# Nanobody mutations against an ArsR family transcriptional regulator

The target is an ArsR family transcriptional regulator from Thermococci.

Target sequence: MHFALPESAEKVLEILEASGALSSRELSLKSRMPERTIRYALRILKEKGFVEEIYLLGDTRKRRYKLKAARDALCFV

Starting nanobody, numbered sequentially along the chain: QVQLQESGGGLVQAGGSLRLSCAVSGIPSGDYFAYWYRQAPGKQRELVAIILSDGSTNYADSAKGRFTISRDNTKNTVYLQMDNLKPEDTAVYYCNADDEDGGYWGQGTQVTVSS

All structures and effects on binding are computed, and none has been tested experimentally.

## Tyr35Lys

Binder Tyr35, in CDR1, rests against target Tyr40 and Arg43. In the Tyr35Lys variant, predicted recognition of the target is far poorer, so the starting design remains the current lead. No reliable pose emerges. Lysine probably fails because it trades aromatic packing for a positive charge beside an arginine.

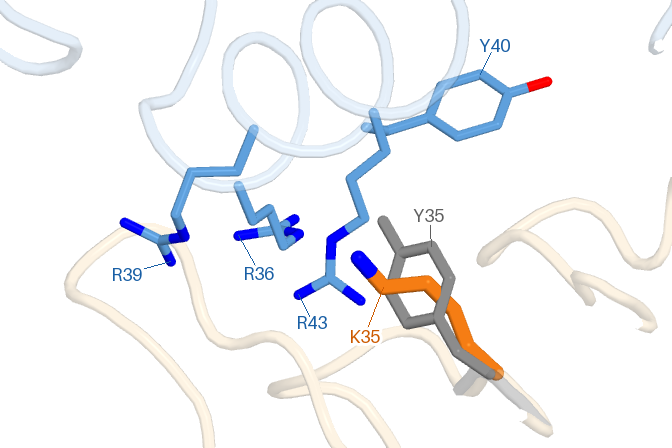
Tyr35Lys overlaid on the earlier pose, with the old side chain gray, the new one orange, and target Arg36, Arg39, Tyr40 and Arg43 blue. These views use one predicted model apiece and draw its polar contacts as dashes; some don't hold up in repeat predictions, and the text doesn't count them.

## Asp31Trp

Asp31, in CDR1, only grazes target Arg36. Against the target, the Asp31Trp form is predicted to perform far worse than the current lead and is dropped. It cannot be placed with confidence, and such a slight original contact does not explain so large a loss.

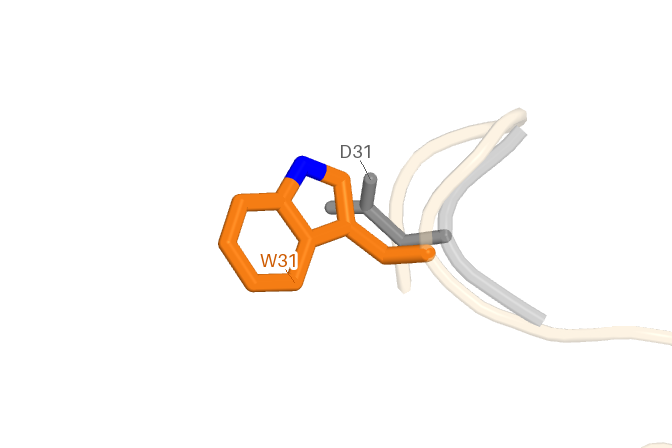
Asp31Trp overlaid on the earlier pose, with no target residue near enough to draw.

## Phe33Tyr

Phe33, in CDR1, lies against target Arg36, Thr37 and Tyr40. The Phe33Tyr variant is a weaker predicted binder than the current lead and is not kept. Its pose is uncertain, but the added hydroxyl may fit poorly where a plain ring sits.

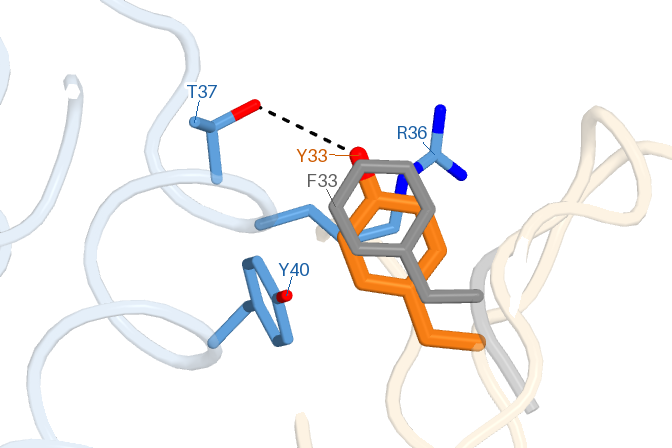
Phe33Tyr with target Arg36, Thr37 and Tyr40.

## Ser53Asp, Tyr59Thr and Gly103Glu

In CDR2, Ser53 brushes target Arg36, and Tyr59 brushes target His2 and Phe3. Gly103, in CDR3, makes no consistent contact. Versus the current lead, the candidate combining Ser53Asp, Tyr59Thr and Gly103Glu is predicted to bind better, and all three mutations carry forward.

Binder Asp53 and its neighbor Asp54 now form salt bridges with target Arg36. Binder Glu103 pairs with target Arg43, despite lying near target Glu53, while binder Thr59 only skims target Phe3. Elsewhere, the binder gains some packing and loses hydrogen bonds from its Asn58 and Asp99. Acids facing an arginine-rich helix plausibly explain the gain, though no single mutation can take the credit.

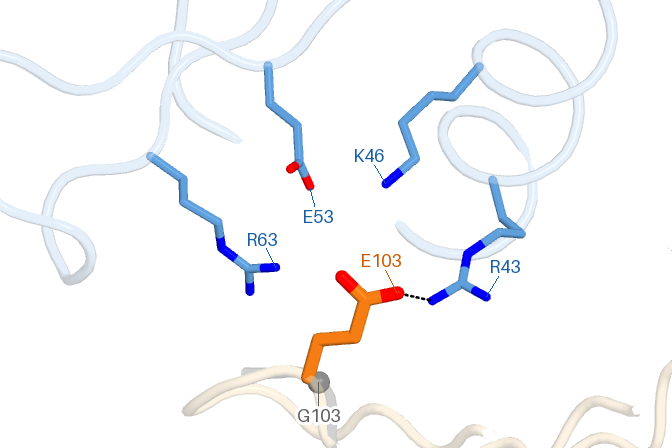
Gly103Glu with target Arg43, Lys46, Glu53 and Arg63, the old binder overlaid on the new pose.

## Tyr35Asp, Thr59Ser and Asp99Gln

Binder Tyr35 leans on target Arg43. Binder Thr59 lightly touches target Phe3, and Asp99, in CDR3, grazes target Arg39 and Arg63. With Tyr35Asp, Thr59Ser and Asp99Gln, the interface is expected to be far worse than that of the current lead, which stays. No convincing pose is found. Losing the ring at binder position 35 may matter even when an acid replaces it, but the three effects cannot be separated.

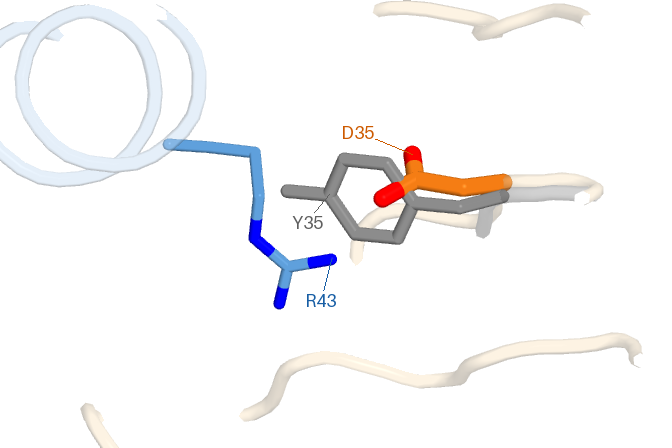
Tyr35Asp overlaid on the earlier pose beside target Arg43.

## Phe33Trp, Ile50Val and Asp98Gln

Binder Phe33 contacts target Arg36, Arg39 and Tyr40, and Ile50, in CDR2, sits against target Phe3 and Tyr40. Asp98, in CDR3, forms salt bridges with target Arg39 and Arg43. Together, Phe33Trp, Ile50Val and Asp98Gln are a large predicted loss for binding and are discarded. The candidate has no dependable pose. A bulkier ring, reduced hydrophobic contact and a missing charge could each contribute.

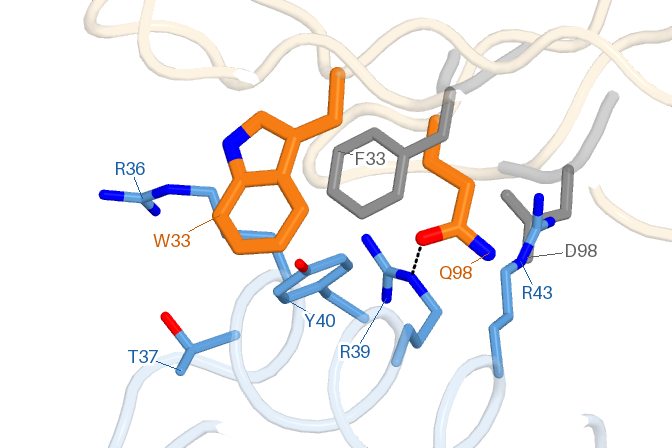
Phe33Trp and Asp98Gln with target Arg36, Thr37, Arg39, Tyr40 and Arg43.

## Glu100Phe

Glu100, in CDR3, sits near the like charge of target Glu35. In the Glu100Phe variant, predicted recognition is poorer, and the current lead stands. The new ring packs against target Arg36 and Arg39, and its backbone hydrogen-bonds to Arg39, but binder Phe33 loses its packing on that arginine. The new contacts may come at the expense of a more useful one.

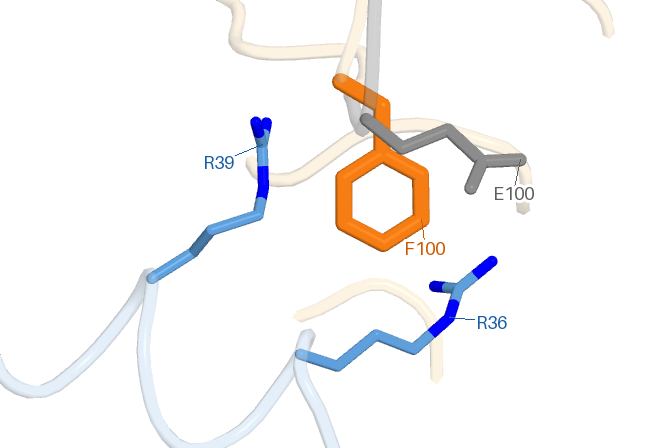
Glu100Phe with target Arg36 and Arg39.

## Glu100Arg

This mutation reverses the charge of the same binder glutamate near target Glu35. The Glu100Arg form is predicted to perform better than the current lead and replaces it.

Binder Arg100 forms a salt bridge with target Glu35, although target Arg25 and Arg39 are close. Binder Asp98 adds a salt bridge to target Arg63 and a backbone hydrogen bond to target Arg39. Since phenylalanine also removes the acid, the benefit probably depends on making the new charge pair, beyond merely relieving repulsion.

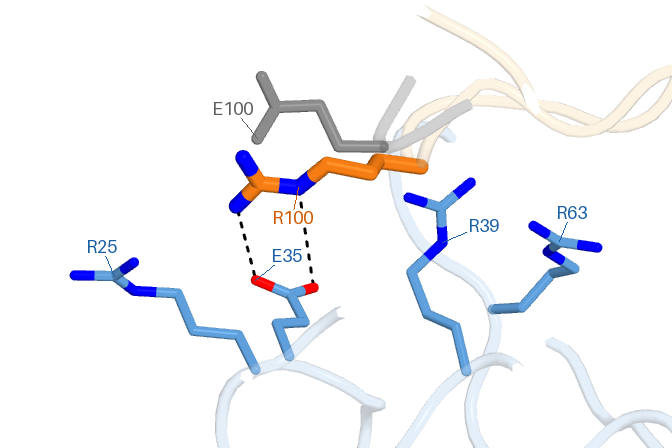
Glu100Arg with target Arg25, Glu35, Arg39 and Arg63.

## Asp53Ile

Binder Asp53 holds a salt bridge to target Arg36. The Asp53Ile variant is a far weaker predicted binder than the current lead and is set aside. Its placement is unresolved. Isoleucine cannot pair with the arginine and probably puts hydrophobic bulk in a polar site.

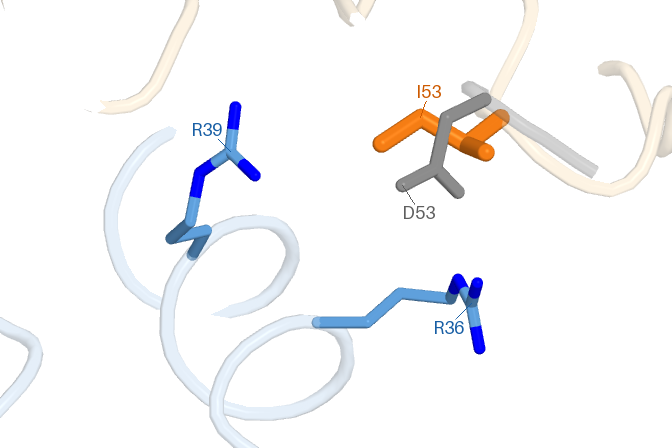
Asp53Ile overlaid on the earlier pose, with target Arg36 and Arg39.

## Asn96Arg

Asn96, in CDR3, hydrogen-bonds to target Arg43. Versus the current lead, Asn96Arg is predicted to bind far worse and is dropped. Modeling yields no trustworthy complex. A long, positive side chain likely crowds and repels the basic patch around target Arg43.

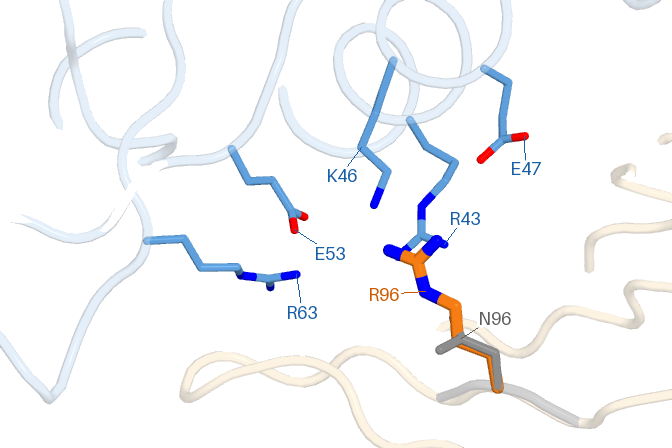
Asn96Arg overlaid on the earlier pose, with target Arg43, Lys46, Glu47, Glu53 and Arg63.

## Phe33Val

Binder Phe33 now rests on target Arg36 and Arg39. The Phe33Val interface is expected to be far worse than that of the current lead, so phenylalanine stays. There is no reliable pose to inspect, but valine presumably lacks the reach and flat face needed to lie along these arginines.

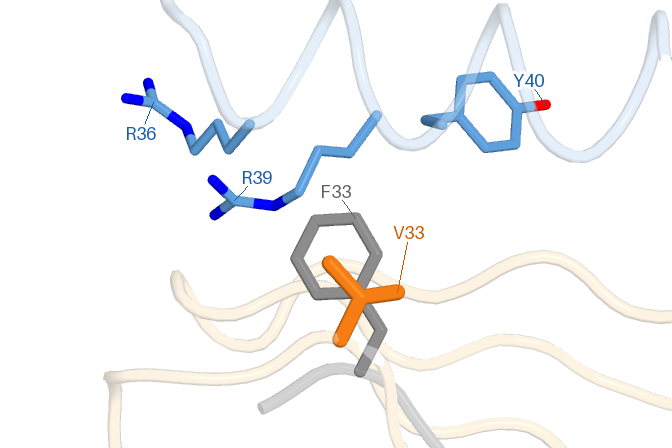
Phe33Val with target Arg36, Arg39 and Tyr40.

## Asp53Phe

An aromatic ring replaces binder Asp53, a salt-bridge partner of target Arg36. Asp53Phe is a large predicted loss for binding and is not retained. The binding geometry is uncertain. Rings can stack on arginine, but here that apparently cannot substitute for a small acid.

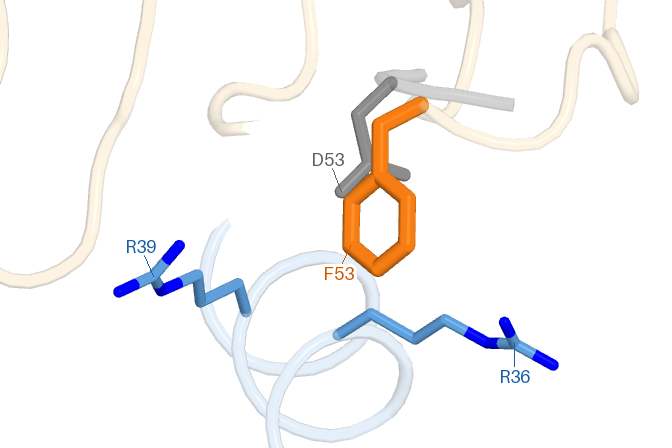
Asp53Phe with target Arg36 and Arg39.

## Phe33Leu, Asp53Ile and Asp98Leu

Binder Phe33 packs against target Arg36 and Arg39. Binder Asp53 pairs with target Arg36, and binder Asp98 with target Arg39, Arg43 and Arg63. In the variant carrying Phe33Leu, Asp53Ile and Asp98Leu, predicted recognition is far poorer, and the current lead is unchanged. No clear pose emerges. Asp53Ile is already very damaging alone, so this candidate says little about either leucine.

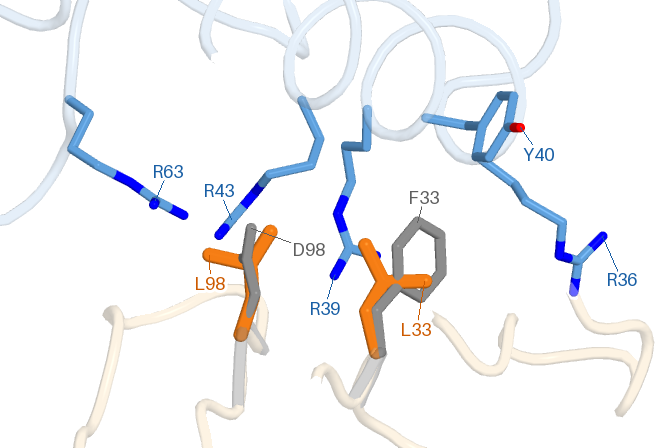
Asp98Leu and Phe33Leu overlaid on the earlier pose, with target Arg36, Arg39, Tyr40, Arg43 and Arg63.

## Asp98Glu

This mutation lengthens binder Asp98, which bridges target Arg39, Arg43 and Arg63, by one methylene. The Asp98Glu form is predicted to perform about on a par with the current lead, which keeps its aspartate. Glutamate preserves the salt bridges to target Arg39 and Arg43 and the backbone hydrogen bond to Arg39, but loses the bridge to Arg63. Keeping a negative charge between the first two arginines seems to matter more than exact length.

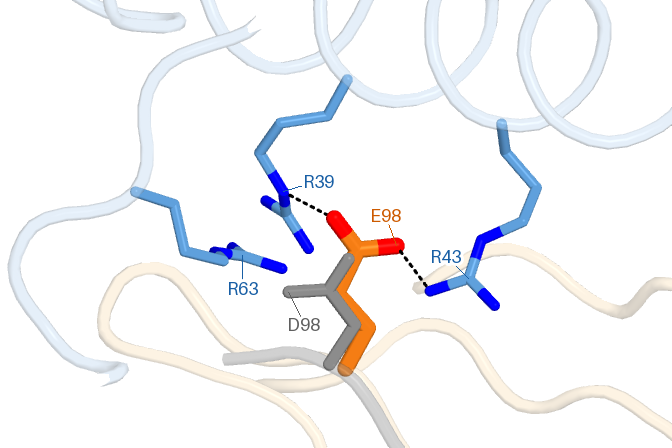
Asp98Glu with target Arg39, Arg43 and Arg63.

## Asp99Arg

Binder Asp99 makes only glancing contact with target Arg39. The Asp99Arg variant is a far weaker predicted binder than the current lead and is discarded. It has no well-defined pose. The original contact explains little, but reversing a charge near the target's arginines may turn longer-range attraction into repulsion.

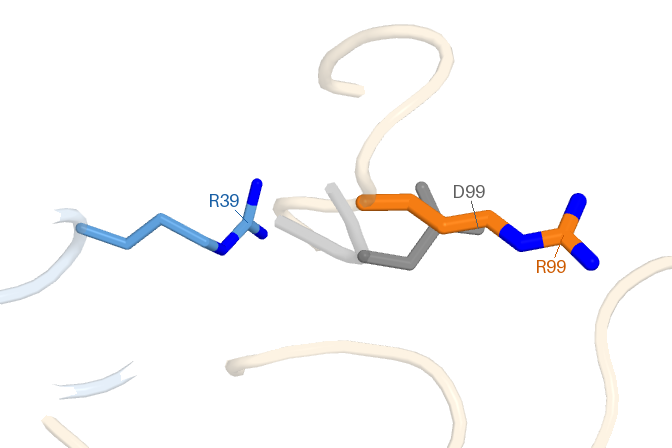
Asp99Arg with target Arg39.

## Gly102Asn

Gly102, in CDR3, just reaches target Arg63. Versus the current lead, Gly102Asn is predicted to bind better and carries forward.

The backbone of binder Asn102 hydrogen-bonds to target Arg63. Binder Arg100 is no longer close to target Arg25, and binder Asn96 gives up its hydrogen bond to target Arg43. Because the new bond uses the backbone, asparagine may help by favoring a suitable loop shape where glycine is more flexible.

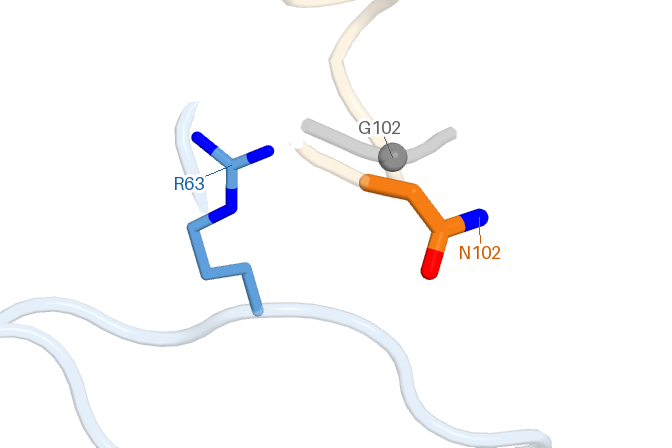
Gly102Asn with target Arg63.

## Asp53Trp

Binder Asp53 still pairs with target Arg36. The Asp53Trp interface is expected to be far worse than that of the current lead, and the mutation is dropped. No credible pose is found, as with isoleucine and phenylalanine here. The starting serine supports a pose without the salt bridge, so hydrophobic bulk probably adds to the cost of losing the charge.

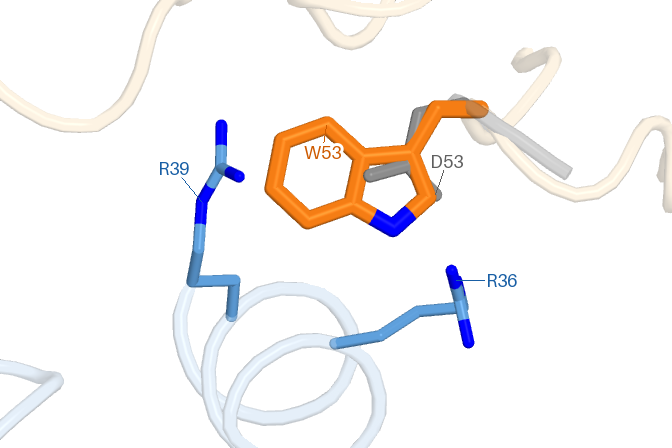
Asp53Trp overlaid on the earlier pose, with target Arg36 and Arg39.

## The final design and what the target wants

The best design carries Ser53Asp, Tyr59Thr, Glu100Arg, Gly102Asn and Gly103Glu. It is predicted to bind far better than the starting nanobody, and its interface is modeled with confidence.

Final sequence: QVQLQESGGGLVQAGGSLRLSCAVSGIPSGDYFAYWYRQAPGKQRELVAIILDDGSTNTADSAKGRFTISRDNTKNTVYLQMDNLKPEDTAVYYCNADDRDNEYWGQGTQVTVSS

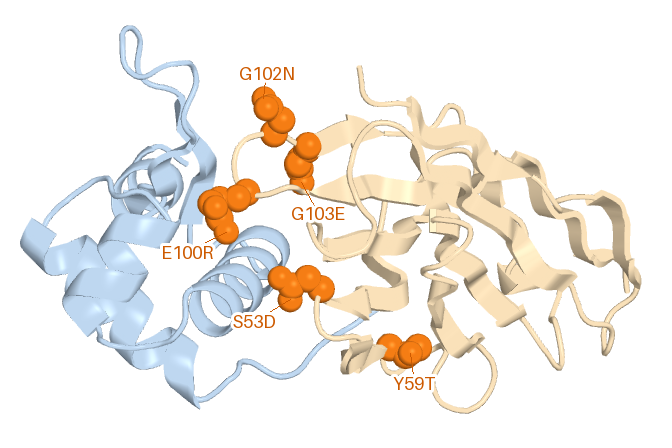
The final complex, with the target pale blue, the binder pale orange and side chains that differ from the start as orange spheres.

The predictions favor acids facing the target's basic residues. Binder Asp53 and Asp54 meet target Arg36, and binder Glu103 meets target Arg43 and Lys46. Binder position 98 takes either aspartate or glutamate between target Arg39 and Arg43. Positive charge is favored at binder position 100, where target Glu35 offers a partner, and asparagine is favored over glycine at position 102, whose backbone reaches target Arg63.

They also favor keeping the binder's aromatic packing, with Phe33 on target Arg36 and Arg39 and Tyr35 on target Arg43. Binder Tyr37, Leu47, Ile50, Leu52, Asn58, Ala60 and Asp61 extend the modeled interface over target His2, Phe3, Tyr40 and Glu47, though none is tested alone.

On the binder, the predictions argue against positive side chains at positions 35, 96 and 99, bulky hydrophobic ones at 31, 53 and 100, and either shrinking Phe33 to valine or adding a hydroxyl to its ring.